The target is the proteinase inhibitor I42 chagasin domain-containing protein from Methylomonas koyamae.

Target sequence: MACTQMQVLPSPKVAKGAMMTLVCKTDIDVKQVAAEIAGQEWNAALPNLYDDGSHGDSAANDKAYSLALTAPTVSGTYQVKFYRVLPDQNELESQLLTFEVQ

Starting minibinder: NNRKIIVPFELPDGGKRALEIFVSVTIELPADAETEEELEEAFDRRMERIFEVFGIDEDERRRRFMERLARRVFRRFLRRWRRQ

The two are predicted to dock like this:
């Protein structure tokens, strides 16, 4: 089950090392939202996105979980997957979100 | 044959309170490596790539610290690999 909306802000095309924000909007109650960024021959697990208005999130408690990070410094296509952790500890995996570093 | 290594990492801040971004990076070593030397060379190349991708090379103190942690994880992997 995908997030109801997935975004890379301000754009899915980002400059090397620019600030970018990953967003997963959800229509269900979750304990935690995590993400995974995949490159060639590696992936990185980002354990926490936030709905508290402080980590790139535009408003607290709006069911939009976000994380601001510095974009990769190597040009290419990158893929993001979100994981929603439910109150019962089960996880829901999203479809892939793609972004490009110029 | 388990060729995956999970390395703990801290990434630079992209926002107001993102200074505490903790990550686990999974590295996949080549299936055709047959010696410890080949595995170490592949590990070194992948770590160099990861440091480049995430801009870690700009902070030499942080880079050295993270390299030492990653090397410790890699040596643990080698001990398991030897027993196969």

All structures and binding effects described here are inferred by computation, not observed in experiments.

The first candidate carries V25->G, E28->N and I50->V, and it is expected to be a far weaker binder than the starting design. In the parent sequence, V25 rests against target A44, I50 lies on target W42, and E28 only grazes target E41. The candidate has no reliable modelled placement. Trimming two hydrophobic side chains may hollow out the interface, though the three effects cannot be separated.

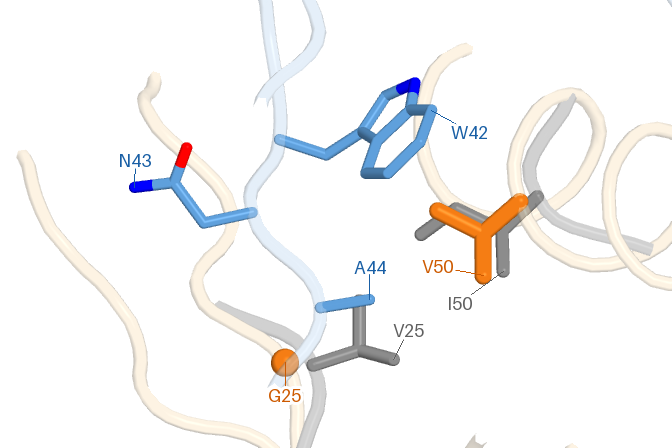
V25->G and I50->V beside target W42, N43 and A44, with old side chains in gray, new ones in orange and target residues in blue. In every panel, a dashed line is a polar contact in that particular model; the text goes by what most predictions agree on, which may be fewer bonds.

With I5->L, S24->T and T26->P, the modelled interaction gets much weaker. Binder I5 has no lasting target contact, but S24 and T26 form backbone hydrogen bonds with target A45 and N43, pairing a binder strand with a target strand. Proline lacks the amide hydrogen used in such pairing, which may be why no convincing complex emerges.

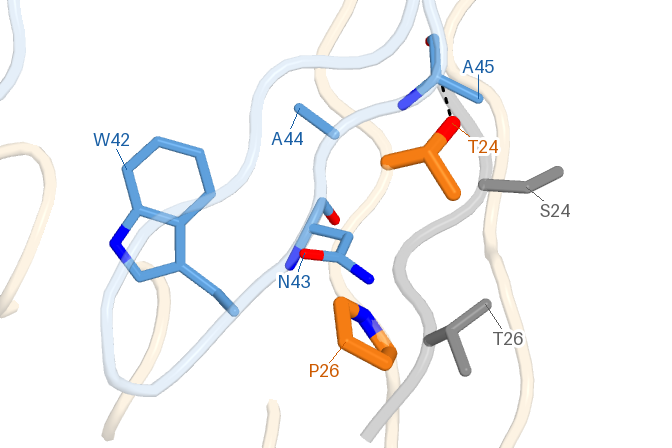
S24->T and T26->P alongside target W42 to A45.

Combining I21->L, F22->S and E28->R gives a candidate that is expected to be a stronger binder. Where E28 only brushed the like-charged target E41, R28 pairs with its backbone, packs against E41 and W42, and hydrogen bonds to N43 and the backbone of G39 and Q40. Arginine's long stem and hydrogen-donating tip seem well suited here. Binder L21 keeps target L69 and trades L67 for P47, while position 22 remains marginal. The gain belongs to the set, and all three mutations enter the parent sequence.

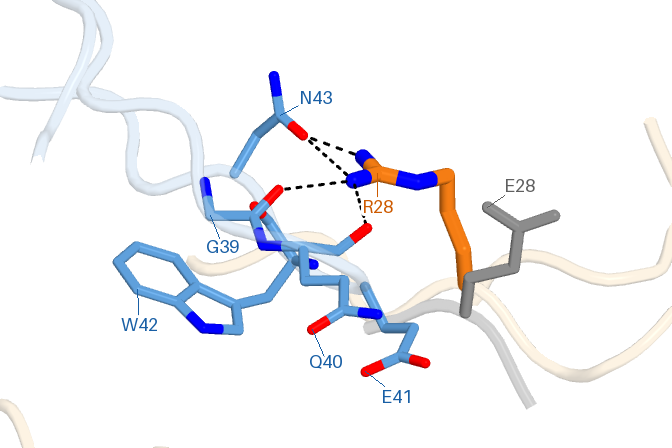
E28->R next to target G39 to N43.

R28->A, made alone, leaves the modelled interaction much weaker. Alanine preserves the backbone pairing with target E41 but loses the packing and the hydrogen bonds to G39, Q40 and N43. The arginine side chain therefore appears to matter well beyond the strand that carries it.

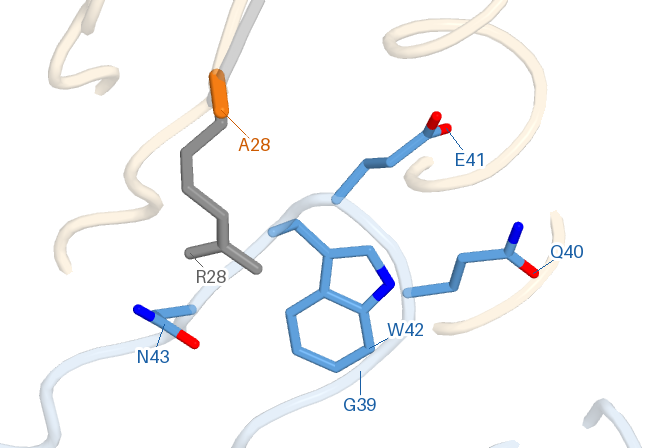
R28->A with target G39 to N43.

The candidate with P12->V, T26->Y and G55->Y is expected to be a far weaker binder. In the parent sequence, P12 and G55 just reach target T70 and T73, and T26 pairs with target N43. The new aromatic rings might crowd the interface or disturb the fold, but without a dependable model of the complex the cause stays open.

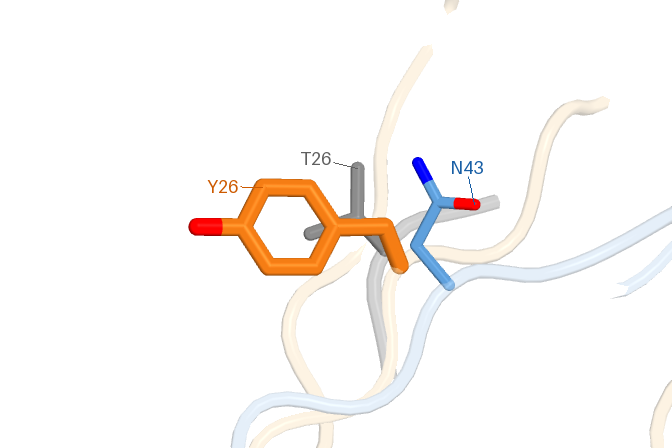
T26->Y near target N43.

After V53->T, the modelled interaction gets weaker. V53, on the binder's first helix, packs against target W42 and V74 and makes backbone hydrogen bonds with T73. Threonine keeps W42 and those bonds but exchanges V74 for P72. Elsewhere, binder L21 shifts from target L69 to L67, and binder R49 gains a salt bridge to target E41. Since threonine is about the size of valine, its hydroxyl is probably a poor match for this hydrophobic patch.

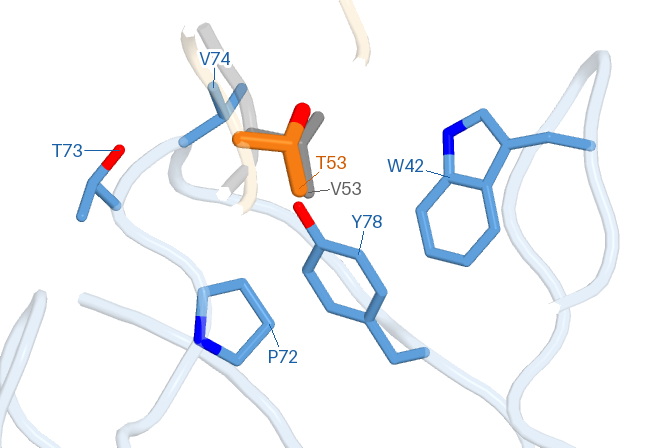
V53->T among target W42, P72, T73, V74 and Y78.

Next come P12->N, V23->I and R46->F, which make the modelled interaction much weaker. Binder P12 is peripheral, V23 packs on target L46, and R46 both lies against target E41 and forms a salt bridge with it. Phenylalanine cannot supply that charge pair, a possible reason why this candidate finds no clear binding position.

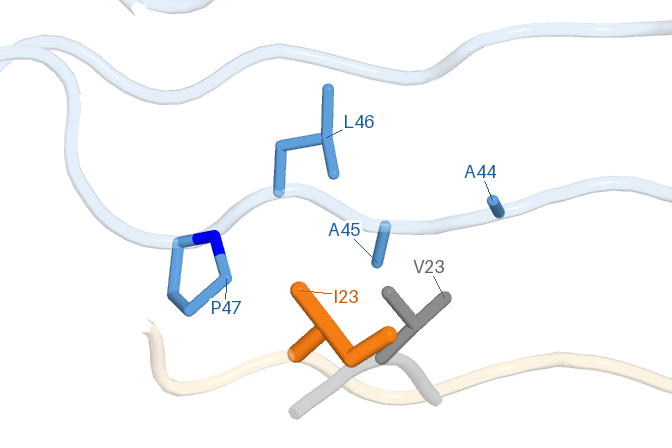
V23->I beside target A44 to P47.

A far weaker binder is expected from T26->H with G55->H, and its placement is uncertain. As with the tyrosines, rings replace the threonine paired with target N43 and the glycine near target T73. Bulk may be unwelcome at either site, but the two mutations are not tested apart.

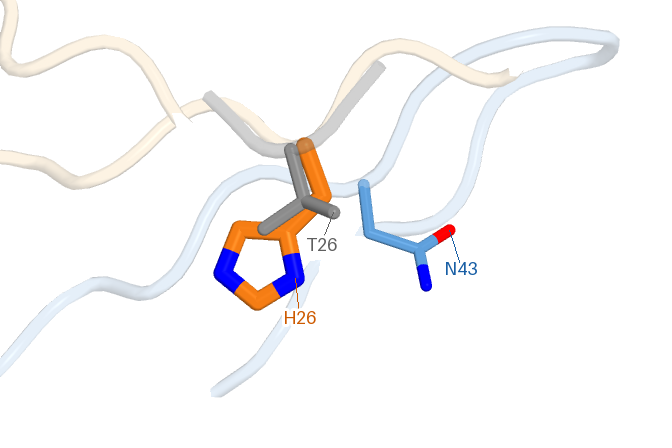
T26->H near target N43.

When R28->V is joined by F54->L, the modelled interaction gets much weaker. Valine cannot reproduce arginine's side-chain hydrogen bonds along target G39 to N43, and leucine removes the aromatic ring that lay against target W42. No trustworthy complex is predicted. The result agrees with R28->A, so it says little about position 54 alone.

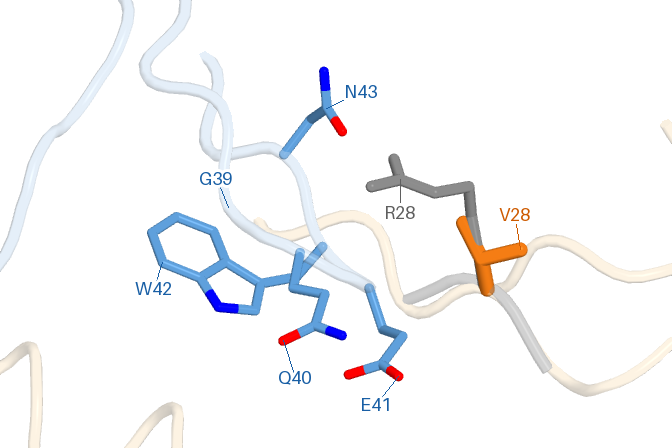
R28->V beside target G39 to N43, with the variant overlaid on the parent's pose.

V23->Q, S24->A and F54->E together are expected to give a far weaker binder, with no well-defined position on the target. Alanine could in principle keep the backbone pairing of S24 with target A45. The other mutations put polar groups where V23 met target L46 and F54 met target W42, and burying such groups without partners is usually costly.

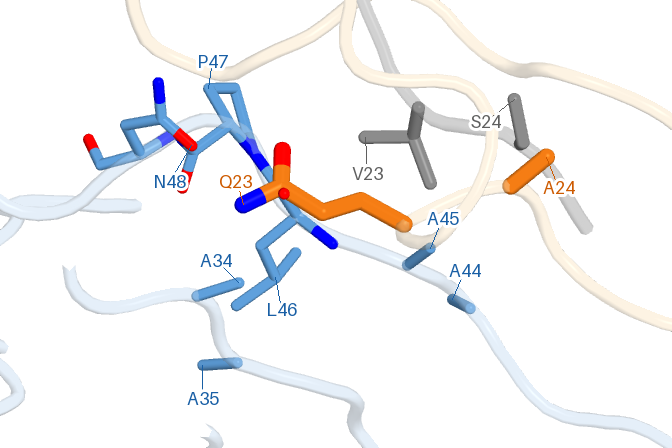
S24->A and V23->Q near target A44 to N48, with the variant overlaid on the parent's pose.

The single mutation V25->A weakens the modelled interaction. Valine packs against target A44, whereas alanine only skims N43 and A44. Binder R28 also loses its hydrogen bond to target G39, although binder L21 picks up target L67. Valine probably helps both by filling the space over A44 and by favoring a strand conformation.

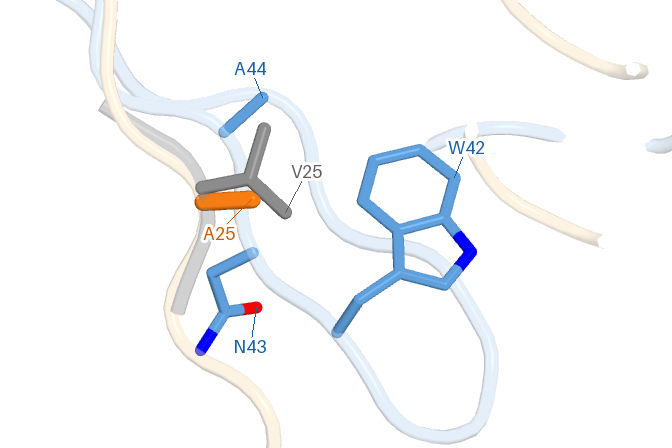
V25->A opposite target W42, N43 and A44.

With V23->N and R46->E, the candidate is expected to be a much weaker binder. Asparagine replaces the hydrophobic partner of target L46, and glutamate puts a negative charge where arginine formed a salt bridge with target E41. Either could explain why the model settles on no clear arrangement.

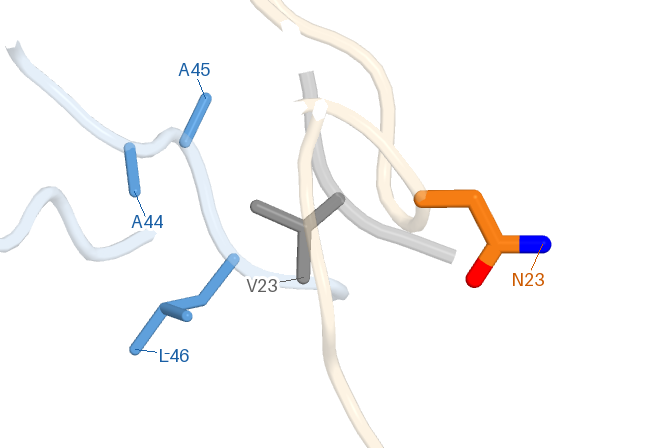
V23->N near target A44, A45 and L46, with the variant overlaid on the parent's pose.

Changing one loop residue, D13->N, makes the modelled interaction stronger. Aspartate hardly reaches target A68. Asparagine hydrogen bonds to the backbone of target A68 and T70 and packs against target L69, while binder L21 regains target L67. The likely reason is that an amide can donate hydrogen bonds to backbone carbonyls, which a charged carboxylate cannot. N13 is carried forward.

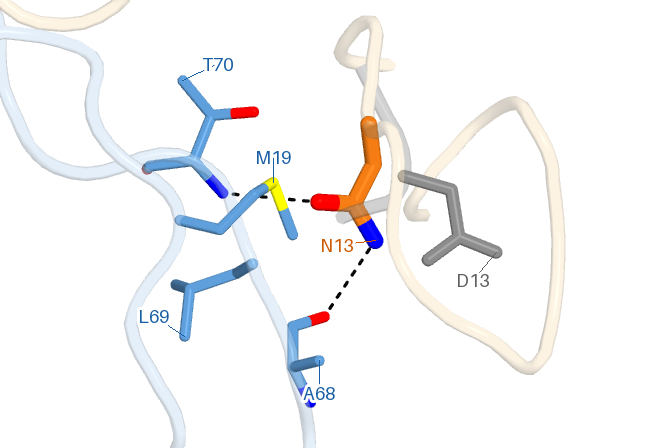
D13->N with target M19, A68, L69 and T70.

The binder mutations A18->G and L69->E yield a candidate that is expected to be a stronger binder. Neither position, one in a loop and one in the second helix, contacts the target consistently before or after, so the contacts do not explain the gain. Both mutations join the parent sequence.

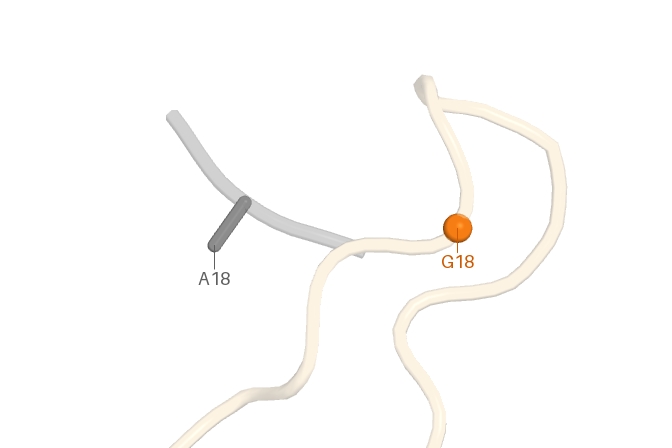
A18->G in superimposed binders, with no target residue close enough to draw.

For R46->K, the modelled interaction gets weaker. Lysine keeps the salt bridge with target E41 but loses arginine's packing against it. Binder V23 gains contact with target A44, while binder N13 loses its packing on target L69 and its bonds to the A68 and T70 backbone. Charge alone seems insufficient, and arginine's broad, flat tip may help seat the whole binder.

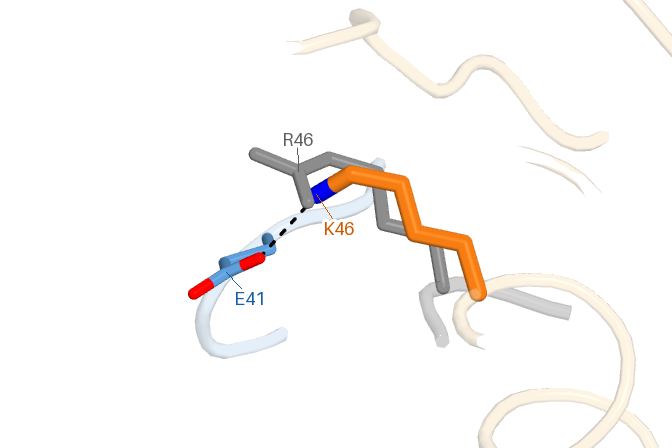
R46->K facing target E41.

Pairing V25->S with the reversion E69->L produces what is expected to be a far weaker binder, with no reliable placement. Binder position 69 makes no lasting target contact in the parent sequence, whereas V25 covers target A44. A small polar serine there is the likelier culprit, in line with V25->A, but undoing E69 may contribute.

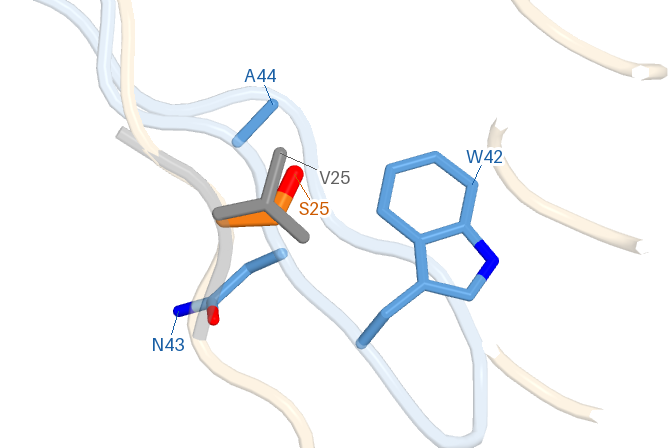
V25->S opposite target W42, N43 and A44.

Under S24->T, R49->A and V53->L, the modelled interaction gets much weaker. In the parent sequence, S24 pairs with target A45, R49 lightly touches target W42 and V74, and V53 packs against those same residues. Leucine is hydrophobic but may be the wrong shape for this site. With three mutations and no credible complex, that remains a guess.

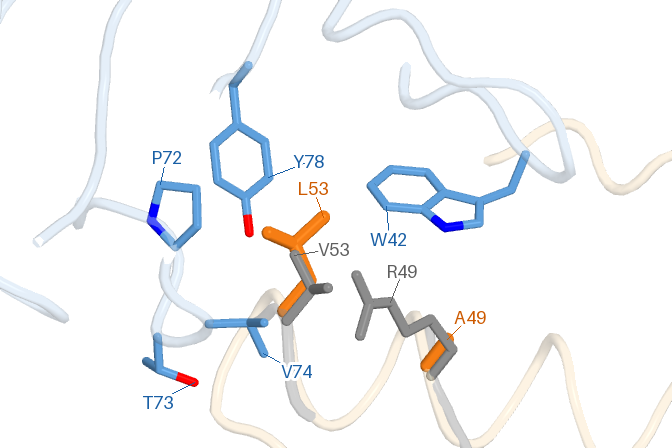
V53->L and R49->A near target W42, P72, T73, V74 and Y78, with the variant overlaid on the parent's pose.

The candidate bearing V23->A and G55->M is expected to be a much weaker binder. Alanine gives up valine's packing on target L46 and only brushes A45 to P47. Methionine adds packing on target T73, and binder V53 gains target P72, but binder N13 loses its hold on target A68 to T70. The added contacts apparently fail to make up for the losses.

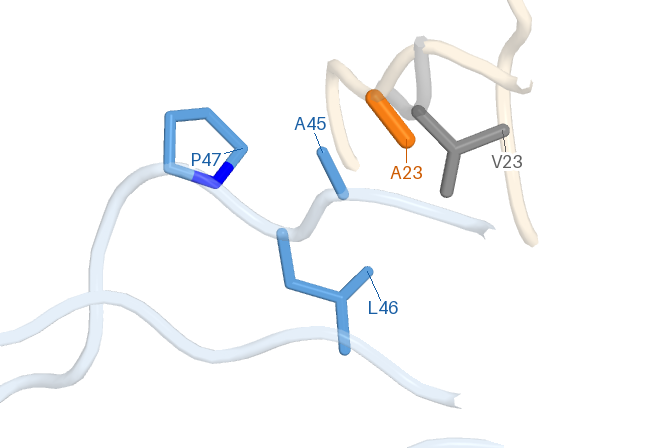
V23->A beside target A45, L46 and P47.

G14->A with V53->E makes the modelled interaction much weaker. Binder G14 had a backbone hydrogen bond to target T70, while alanine instead touches target M19. Glutamate retains valine's contacts with target W42, T73 and V74 and adds a hydrogen bond to Y78. Meanwhile, binder N13 loses its bonds to target T70, and binder L21 loses target L69. A displaced loop, a charge in a hydrophobic patch, or both could be responsible.

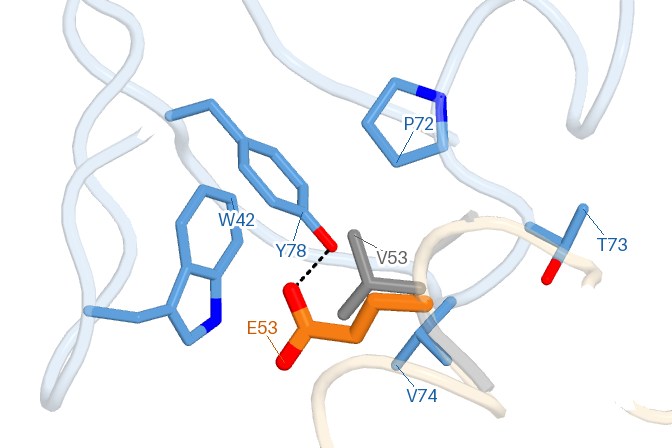
V53->E among target W42, P72, T73, V74 and Y78.

The best design overall carries D13->N, A18->G, I21->L, F22->S, E28->R and L69->E. Its interface is predicted with confidence, and it is expected to be a far stronger binder than the starting design.

Final sequence: NNRKIIVPFELPNGGKRGLELSVSVTIRLPADAETEEELEEAFDRRMERIFEVFGIDEDERRRRFMEREARRVFRRFLRRWRRQ

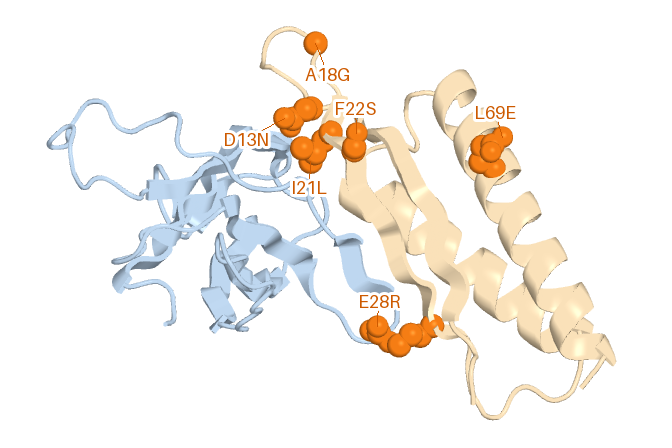
The whole final complex, with the target in pale blue, the binder in pale orange and side chains that differ from the start as orange spheres.

For this target, the predictions favor a binder strand whose positions 24, 26 and 28 pair through the backbone with target A45, N43 and E41. Hydrophobic side chains support that strand: leucine at 21 against target P47, L67 and L69, and valines at 23 and 25 against target L46 and A44. On the binder's helix, I50, V53 and F54 cover target W42, while E52 and V53 engage target T73 and V74.

Around this core, the models prefer arginine at binder position 28 to reach target G39 to N43, arginine at 46 to meet target E41, and asparagine at 13, beside G14, to hydrogen bond with target A68 and T70. Single mutations argue against shrinking residues 25 or 28, placing a hydroxyl at 53, or substituting lysine at 46. Less certainly, because the mutations came in groups, the predictions also discourage proline or rings at 26, bulk at 55, polar side chains at 23 and 54, and negative charge facing target E41.